Designing a minibinder against RimM

A tryptophan sits on a strand of our target, close to several acidic residues, and the starting binder lays a short strand of its own alongside it. The target is the ribosome maturation factor RimM from Micrococcaceae, and the binder is a 77-residue minibinder. All the structures here are computer models, and every effect on binding is a prediction drawn from them, with nothing measured.

The target sequence is: MQLQVARIGKPHGIRGEVTVQVLTDAPAERFVAGTEFVVEPASSGPLTVRSARWNKDILLLGFEEVADRNAAELIRGAKLFIVTEDLDEDDDEGWYEHELLGLQARVGSQVVGKVAALNTMPAQDLLVVETGDGKEILIPFVDEIVPEVNIEAGYILITPPAGLFEINDDAEPAEGSAE

The starting binder is: RYRPRLDAEESIEAMREMADDPEYQPYIFIYYATLYVFEKDKELKKEAKRLYNEIEKRGPNKKQLKIAYKYAKLARQ

Predicted starting complex, target first:
């Protein structure tokens, strides 16, 4: 089983270091000297960590196979994976669609609606929350906006950005003529 | 049909690969517009505006454009 842990960014310096987009919640455990990654495309790999260091919020990796800036440029955009026998998708909490449908939607302690549907996409979902006025709000299904899903108690907690639950406030409930 | 809850950074990157598919652009725009307000990421704001402009130019699906139009308010904040 392969789990993506990074994507290679631009070259940094002249010794073959690259920036990386970190895609793991445990970078200190994943980017250790001697770690060998599976690489996509395979032509860019394999890559074995030579060095790892942080420049503020940016992780810089050097690889045994990448000695200079020209070589670093050739691997730009490559994806790094680890092989694990015990990882499946365990770091991502998830639920079946039928478990999410009908859950009460809350902001703080206030009930704002219910989960009426999922708008599914290959990589991510939007929750469709039906508010009390029968209108719908599309909510990104991410940790930052939906920090709690409680099947047993029957609710989701939403921490929305300002304006999201007012998205329908330019209301046109009555247009002034029967149509 | 297991539906994962991802973090915002993983979601944003995954959406980038679908950003040219007209079927998904309205929903990707909503994702970016909503997450921009939450994250205050200038690059995400630029991507959201770029996507909205592409959707508006293609205008083939009035329902999806109307949905995206509502959420454009978030990207203007």
């Amino acid at each position: 089983m392969q789990l993506q842990v990074a994507r290679i960014g631009k070259p940094h310096g002249i010794r073959g270091e690259v920036t990386v987009q970190v895609l793991t919640d445990a970078p200190a455990e994943r980017f250790v000297a001697g770690t060998e990654f599976v690489v996509e495309p395979a032509s860019s790999g394999p890559l074995t960590v030579r060095s790892a260091r942080w420049n503020k919020d940016i992780l810089l990796l050097g690889f045994e196979e990448v000695a200079d800036r020209n070589a670093a440029e050739l691997i730009r955009g490559a994806k790094l994976f680890i092989v694990t026998e015990d990882l499946d998708e365990d770091d991502d909490e998830g639920w079946y669609e039928h478990e999410l449908l009908g859950l009460q939607a809350r902001v703080g302690s206030q009930v704002v609606g219910k989960v009426a549907a999922l708008n599914t996409m290959p990589a991510q979902d939007l929750l469709v929350v039906e508010t009390g006025d029968g209108k719908e709000i599309l909510i990104p299904f991410v940790d930052e906006i939906v920090p709690e899903v409680n099947i047993e108690a029957g609710y989701i907690l939403i921490t929305p950005p300002a304006g999201l639950f007012e998205i329908n406030d330019d209301a046109e409930p009555a247009e002034g003529s029967a149509e | 049909r297991y539906r994962p809850r991802l973090d915002a950074e993983e979601s944003i990157e995954a959406m980038r690969e679908m950003a040219d598919d007209p079927e998904y652009q309205p929903y990707i725009f909503i994702y970016y517009a909503t997450l921009y307000v939450f994250e205050k990421d200038k690059e995400l704001k630029k991507e959201a505006k770029r996507l909205y402009n592409e959707i508006e130019k293609r205008g083939p699906n009035k329902k999806q454009l109307k949905i995206a139009y509502k959420y454009a308010k978030l990207a203007r904040q």

That tryptophan is the target's W95. Beyond the paired strands, the binder's helices cover a largely nonpolar surface that includes the target's M121, L126, L138, P140, P161 and L164. Each variant is built on the best design so far, which we call the working design, and compared with it. Substitutions always refer to the binder.

We begin with F38->H + L74->V, which ranks worse. In the binder's second helix, F38 rests against the target's E144, while histidine meets I145 and hydrogen-bonds to the backbone of T159. In the fourth helix, the shorter valine trades the target's G163 for P161. The binder's Y31 also loses a hydrogen bond to the target's F141 backbone. We cannot separate the two substitutions, and neither is kept.

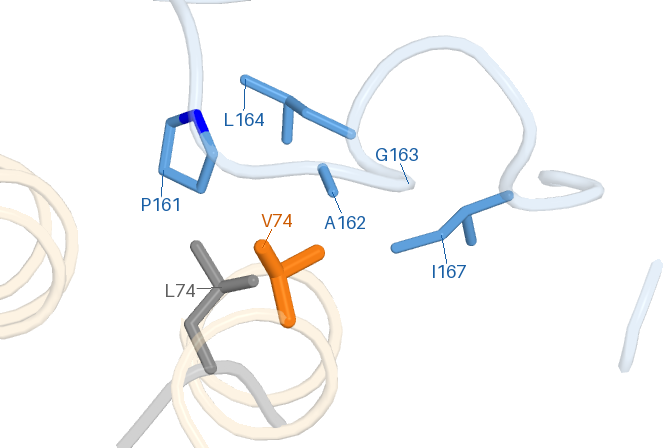
L74->V near the target's P161, G163 and L164, with the old side chain gray, the new one orange and target residues blue. In every panel, a dashed line is a polar contact in that particular model; the discussion ignores those that don't recur across predictions.

With V37->A + F38->Q, predicted affinity rises. Alanine still touches the target's P161, as valine did. Glutamine replaces a ring lying against an acid with an amide that hydrogen-bonds to the target's backbone at E144 and T159, and it touches P161 too. Satisfying those backbone groups plausibly helps, although the alanine may contribute. This becomes the working design.

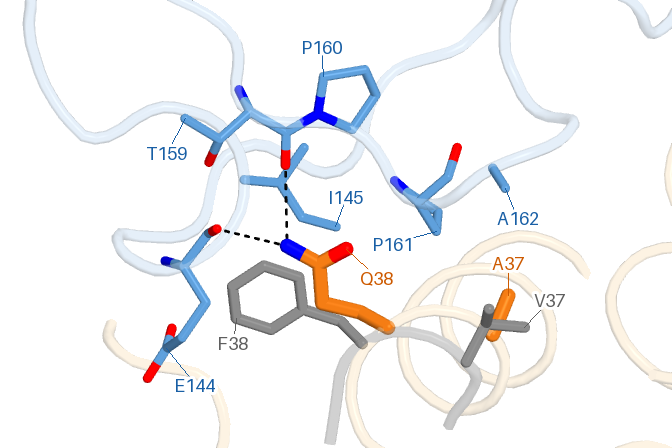
V37->A + F38->Q beside the target's E144, T159 and P161.

Next, R3->A + M15->Q + T34->F comes out behind in the prediction. On the binder's strand, alanine keeps the backbone pairing with the target's W95 but gives up arginine's salt bridge to D125 and its contacts with E97 and T120. In the first helix, glutamine only grazes the target, where methionine lay against M121 and Q124. F34 reaches more nonpolar surface than threonine did, but any benefit appears to be outweighed.

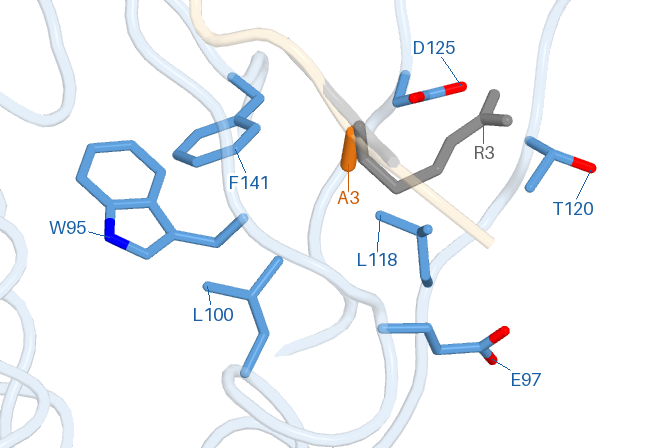
R3->A among the target's W95, E97, L118 and D125.

Y27->H + L35->F ranks far worse, and the model cannot place this binder with confidence. In the working design, Y27 spans the target's N119, M121, L126 and L138, and L35 touches I145. A smaller, more polar ring might cover that patch poorly, or phenylalanine might crowd its neighbors, but we have no reliable contacts to check.

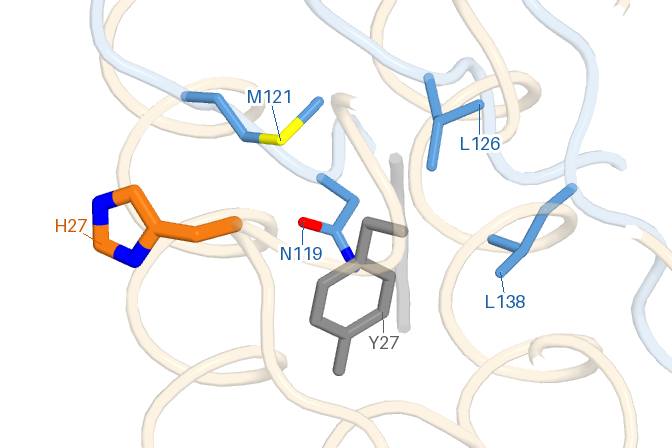
Y27->H laid onto the earlier design's pose, near the target's M121, L126 and L138.

Computed binding goes down with P4->L + S11->F. Leucine, like proline, only brushes the target around E93 and G94. In the first helix, phenylalanine still touches the target's Q124 but cannot make serine's hydrogen bond, and the binder's M15 and M18 lose contact with Q124 and M121, respectively. The bulky ring may be disturbing how this helix sits.

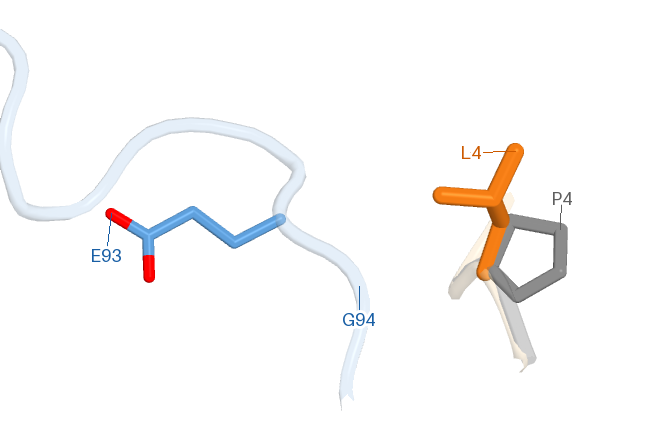
P4->L beside the target's E93 and G94.

P4->Y + D7->E + Y32->F comes out ahead in the prediction. Tyrosine settles against the target's G94, and the binder's L6 gains a backbone hydrogen bond with the target's F141. Tyrosine generally suits a strand better than proline, which may help. E7 now touches the target's D143 despite their like charges, and position 32 has no lasting target contact with either ring. The credit cannot be divided, and all three enter the working design.

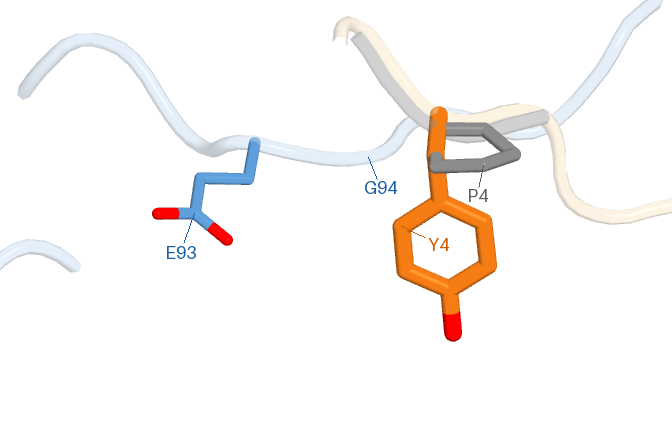
P4->Y next to the target's E93 and G94.

For R3->Y + Y27->I, predicted affinity falls. Y3 keeps the strand pairing and hydrogen-bonds to the target's T120, but a neutral ring cannot form the salt bridge with D125. I27 holds on to the target's M121 and L126 while losing N119 and L138. Either the missing charge or the reduced coverage could account for the result.

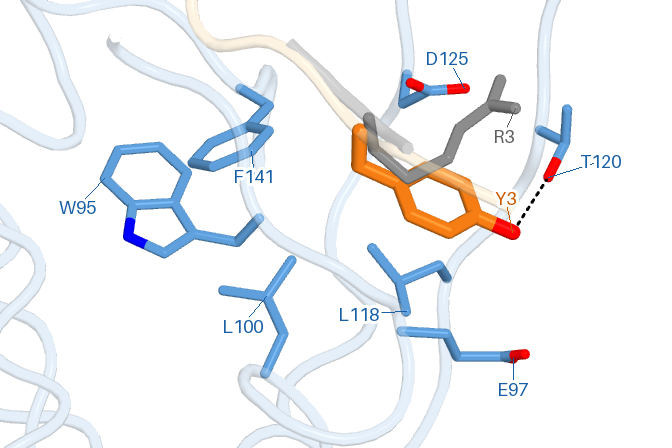
R3->Y near the target's E97, T120 and D125, with the old binder laid onto the new pose.

R3->T + L6->E + A75->G falls far behind in the prediction, with no trustworthy placement of the binder. Threonine removes the charge that paired with the target's D125. L6 lay against the target's Q124, with its backbone bonded to F141 and D143, so glutamate would bring another acid to an acidic region. A75 made no regular target contact, though glycine can weaken a helix. All of these remain conjectures.

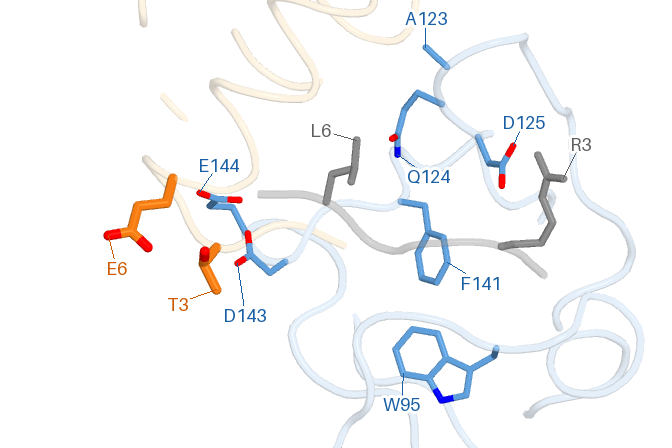
R3->T + L6->E laid onto the earlier design's pose, near the target's W95, Q124, D125 and D143.

The variant R5->H + S11->N ranks worse. R5, just past the binder's strand, lies against the target's W95, F141, V142 and D143 and hydrogen-bonds to the backbone of V146 and P147. Histidine touches only E93 and W95, apparently too short to reach across. N11 adds a contact with the target's V142, so the losses at position 5 look the likelier cause.

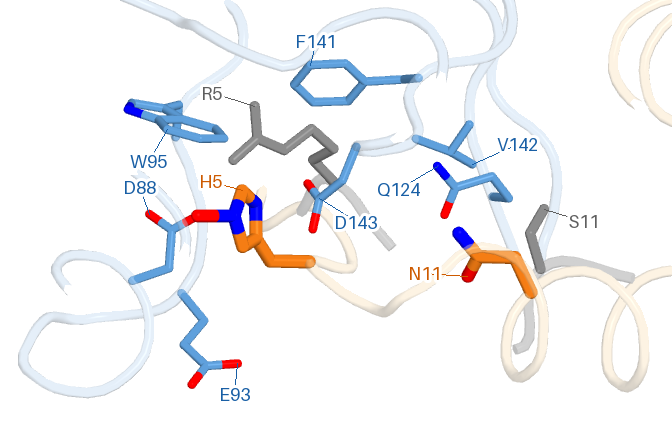
R5->H + S11->N among the target's W95, Q124, F141, V142 and D143.

With Y2->Q + K70->T + R76->K, computed binding goes down. Glutamine retains tyrosine's contacts with the target's G94, W95 and Y96, but not its hydrogen bond to the G94 backbone. The binder's R1 and R5 also lose backbone bonds to the target, suggesting looser strand pairing. T70 touches the target's I167 in place of lysine's hydrogen bond to N168, and position 76 stays out of regular contact.

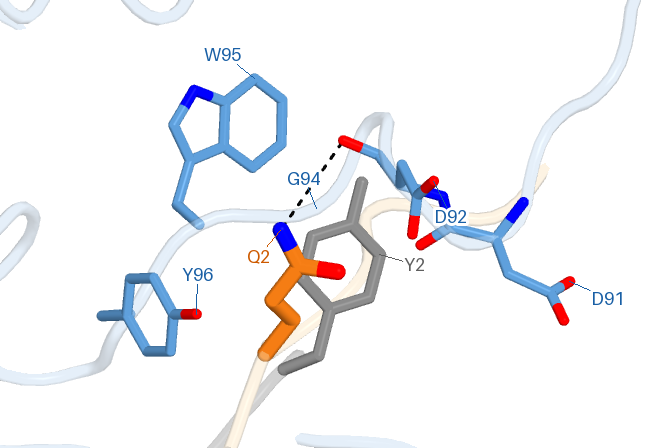
Y2->Q alongside the target's G94, W95 and Y96.

Predicted affinity falls sharply for E56->H + L74->T. Neither residue at position 56, in the third helix, engages the target consistently. L74 lies against the target's G163 and L164, and the smaller, polar threonine lets go of both. The binder's Y31 also loses its M121 contact and Q124 hydrogen bond on the target. Together with the earlier valine variant, this suggests that leucine's reach is useful, though it is never changed alone.

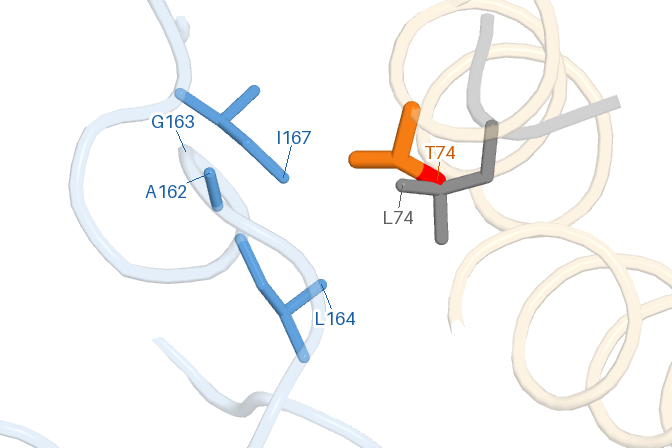
L74->T near the target's G163, L164 and I167.

M15->N + Q77->L also ranks far worse. Asparagine hydrogen-bonds to the target's Q124 but abandons methionine's contact with M121. At the binder's C-terminus, leucine cannot make glutamine's hydrogen bond to the target's A162 backbone. The binder shifts on the target, and its A8 separates from the target's E144. One new hydrogen bond seems poor compensation for losing these supports.

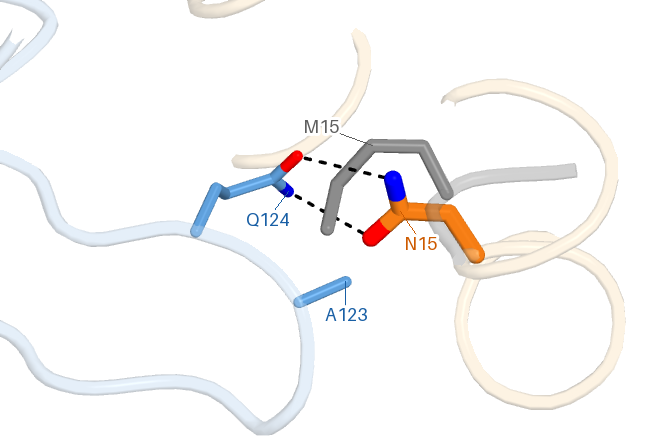
M15->N beside the target's A123 and Q124, with the old binder laid onto the new pose.

R3->W + Y24->M comes out behind in the prediction. Tryptophan spreads over more of the target, adding Y96 and N119, yet it forfeits the D125 salt bridge. M24 touches the target's M121 and P122, just as tyrosine did, while the binder's M18 and Y31 lose M121. Extra bulk at position 3 does not seem to replace the charge, though methionine may share the blame.

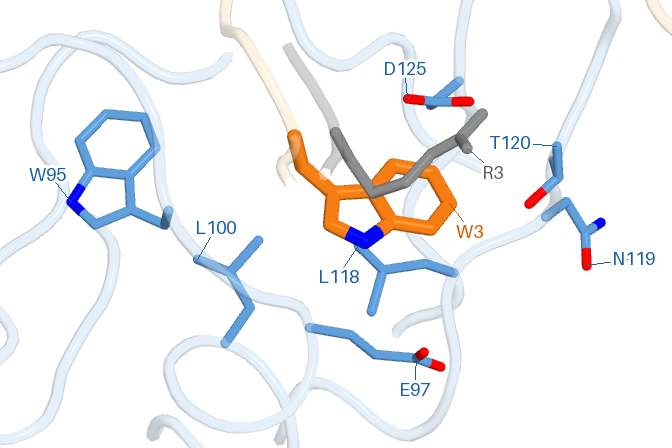
R3->W among the target's E97, L118, N119 and D125, with the old binder laid onto the new pose.

For R1->P + E9->K, computed binding goes up. In the working design, R1 hydrogen-bonds to the target's E97 through its backbone, and proline preserves that bond. Position 9 has no persistent target contact before or after, while the binder's distant K66 gains one with the target's E172. These contacts do not really explain the gain, though lysine in place of glutamate may suit so acidic a target. Both substitutions join the working design.

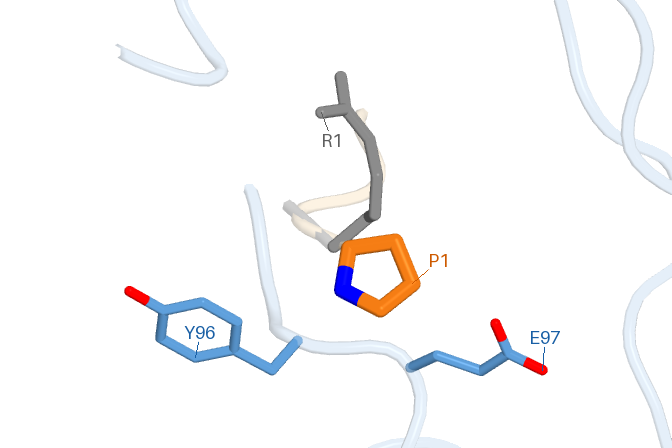
R1->P beside the target's Y96 and E97, with the old binder laid onto the new pose.

R5->K + S11->M ranks worse. Lysine keeps the salt bridge to the target's D143 and the hydrogen bond to the V146 backbone, but loses the bonds to E93 and P147. Methionine adds the target's A123 and V142, while the binder's M15 and M18 each lose a contact. Charge alone may be insufficient at position 5, where arginine's broad tip can bond in several directions, although crowding at position 11 could also matter.

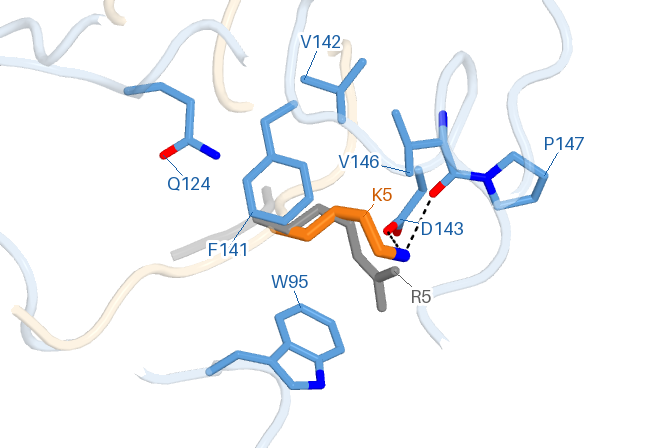
R5->K near the target's W95, D143, V146 and P147, with the old binder laid onto the new pose.

The best design overall therefore carries R1->P + P4->Y + D7->E + E9->K + Y32->F + V37->A + F38->Q. It ranks far better than the start, and its interface is predicted with confidence.

Its sequence is: PYRYRLEAKESIEAMREMADDPEYQPYIFIYFATLYAQEKDKELKKEAKRLYNEIEKRGPNKKQLKIAYKYAKLARQ

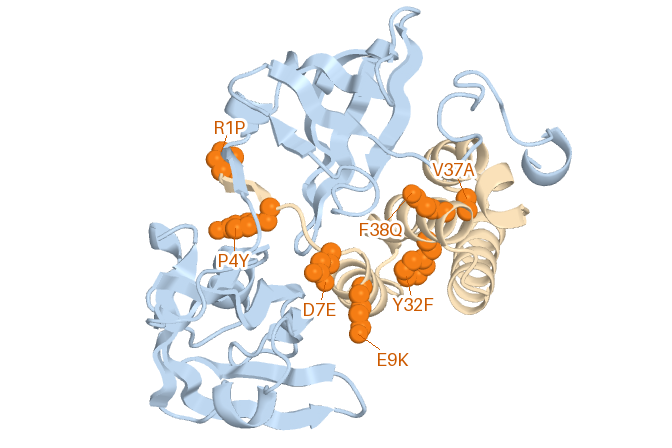
The whole final complex, with the target pale blue, the binder pale orange and side chains that differ from the start as orange spheres.

So what does this target want? Since substitutions always come in groups, these lessons are inferences. The predictions favor a binder strand paired with the target around W95, with tyrosines at binder positions 2 and 4. They favor arginine at 3, to meet the target's D125, and at 5, to reach its E93, D143 and the backbone of V146 and P147. Along the helices, they favor a small serine at 11 and the binder's M15, Y27 and Y31 over the target's M121 region, with Y31 also supplying hydrogen bonds. Leucine at 74 suits the target's G163 and L164, and glutamines at 38 and 77 suit its exposed backbone.

The predictions argue against replacing the arginines at 3 and 5, enlarging position 11, or shortening the side chains at 15, 27 and 74, and an acid at 6 is suspect. Touching more of the target is not enough when it costs a salt bridge or a well-placed hydrogen bond.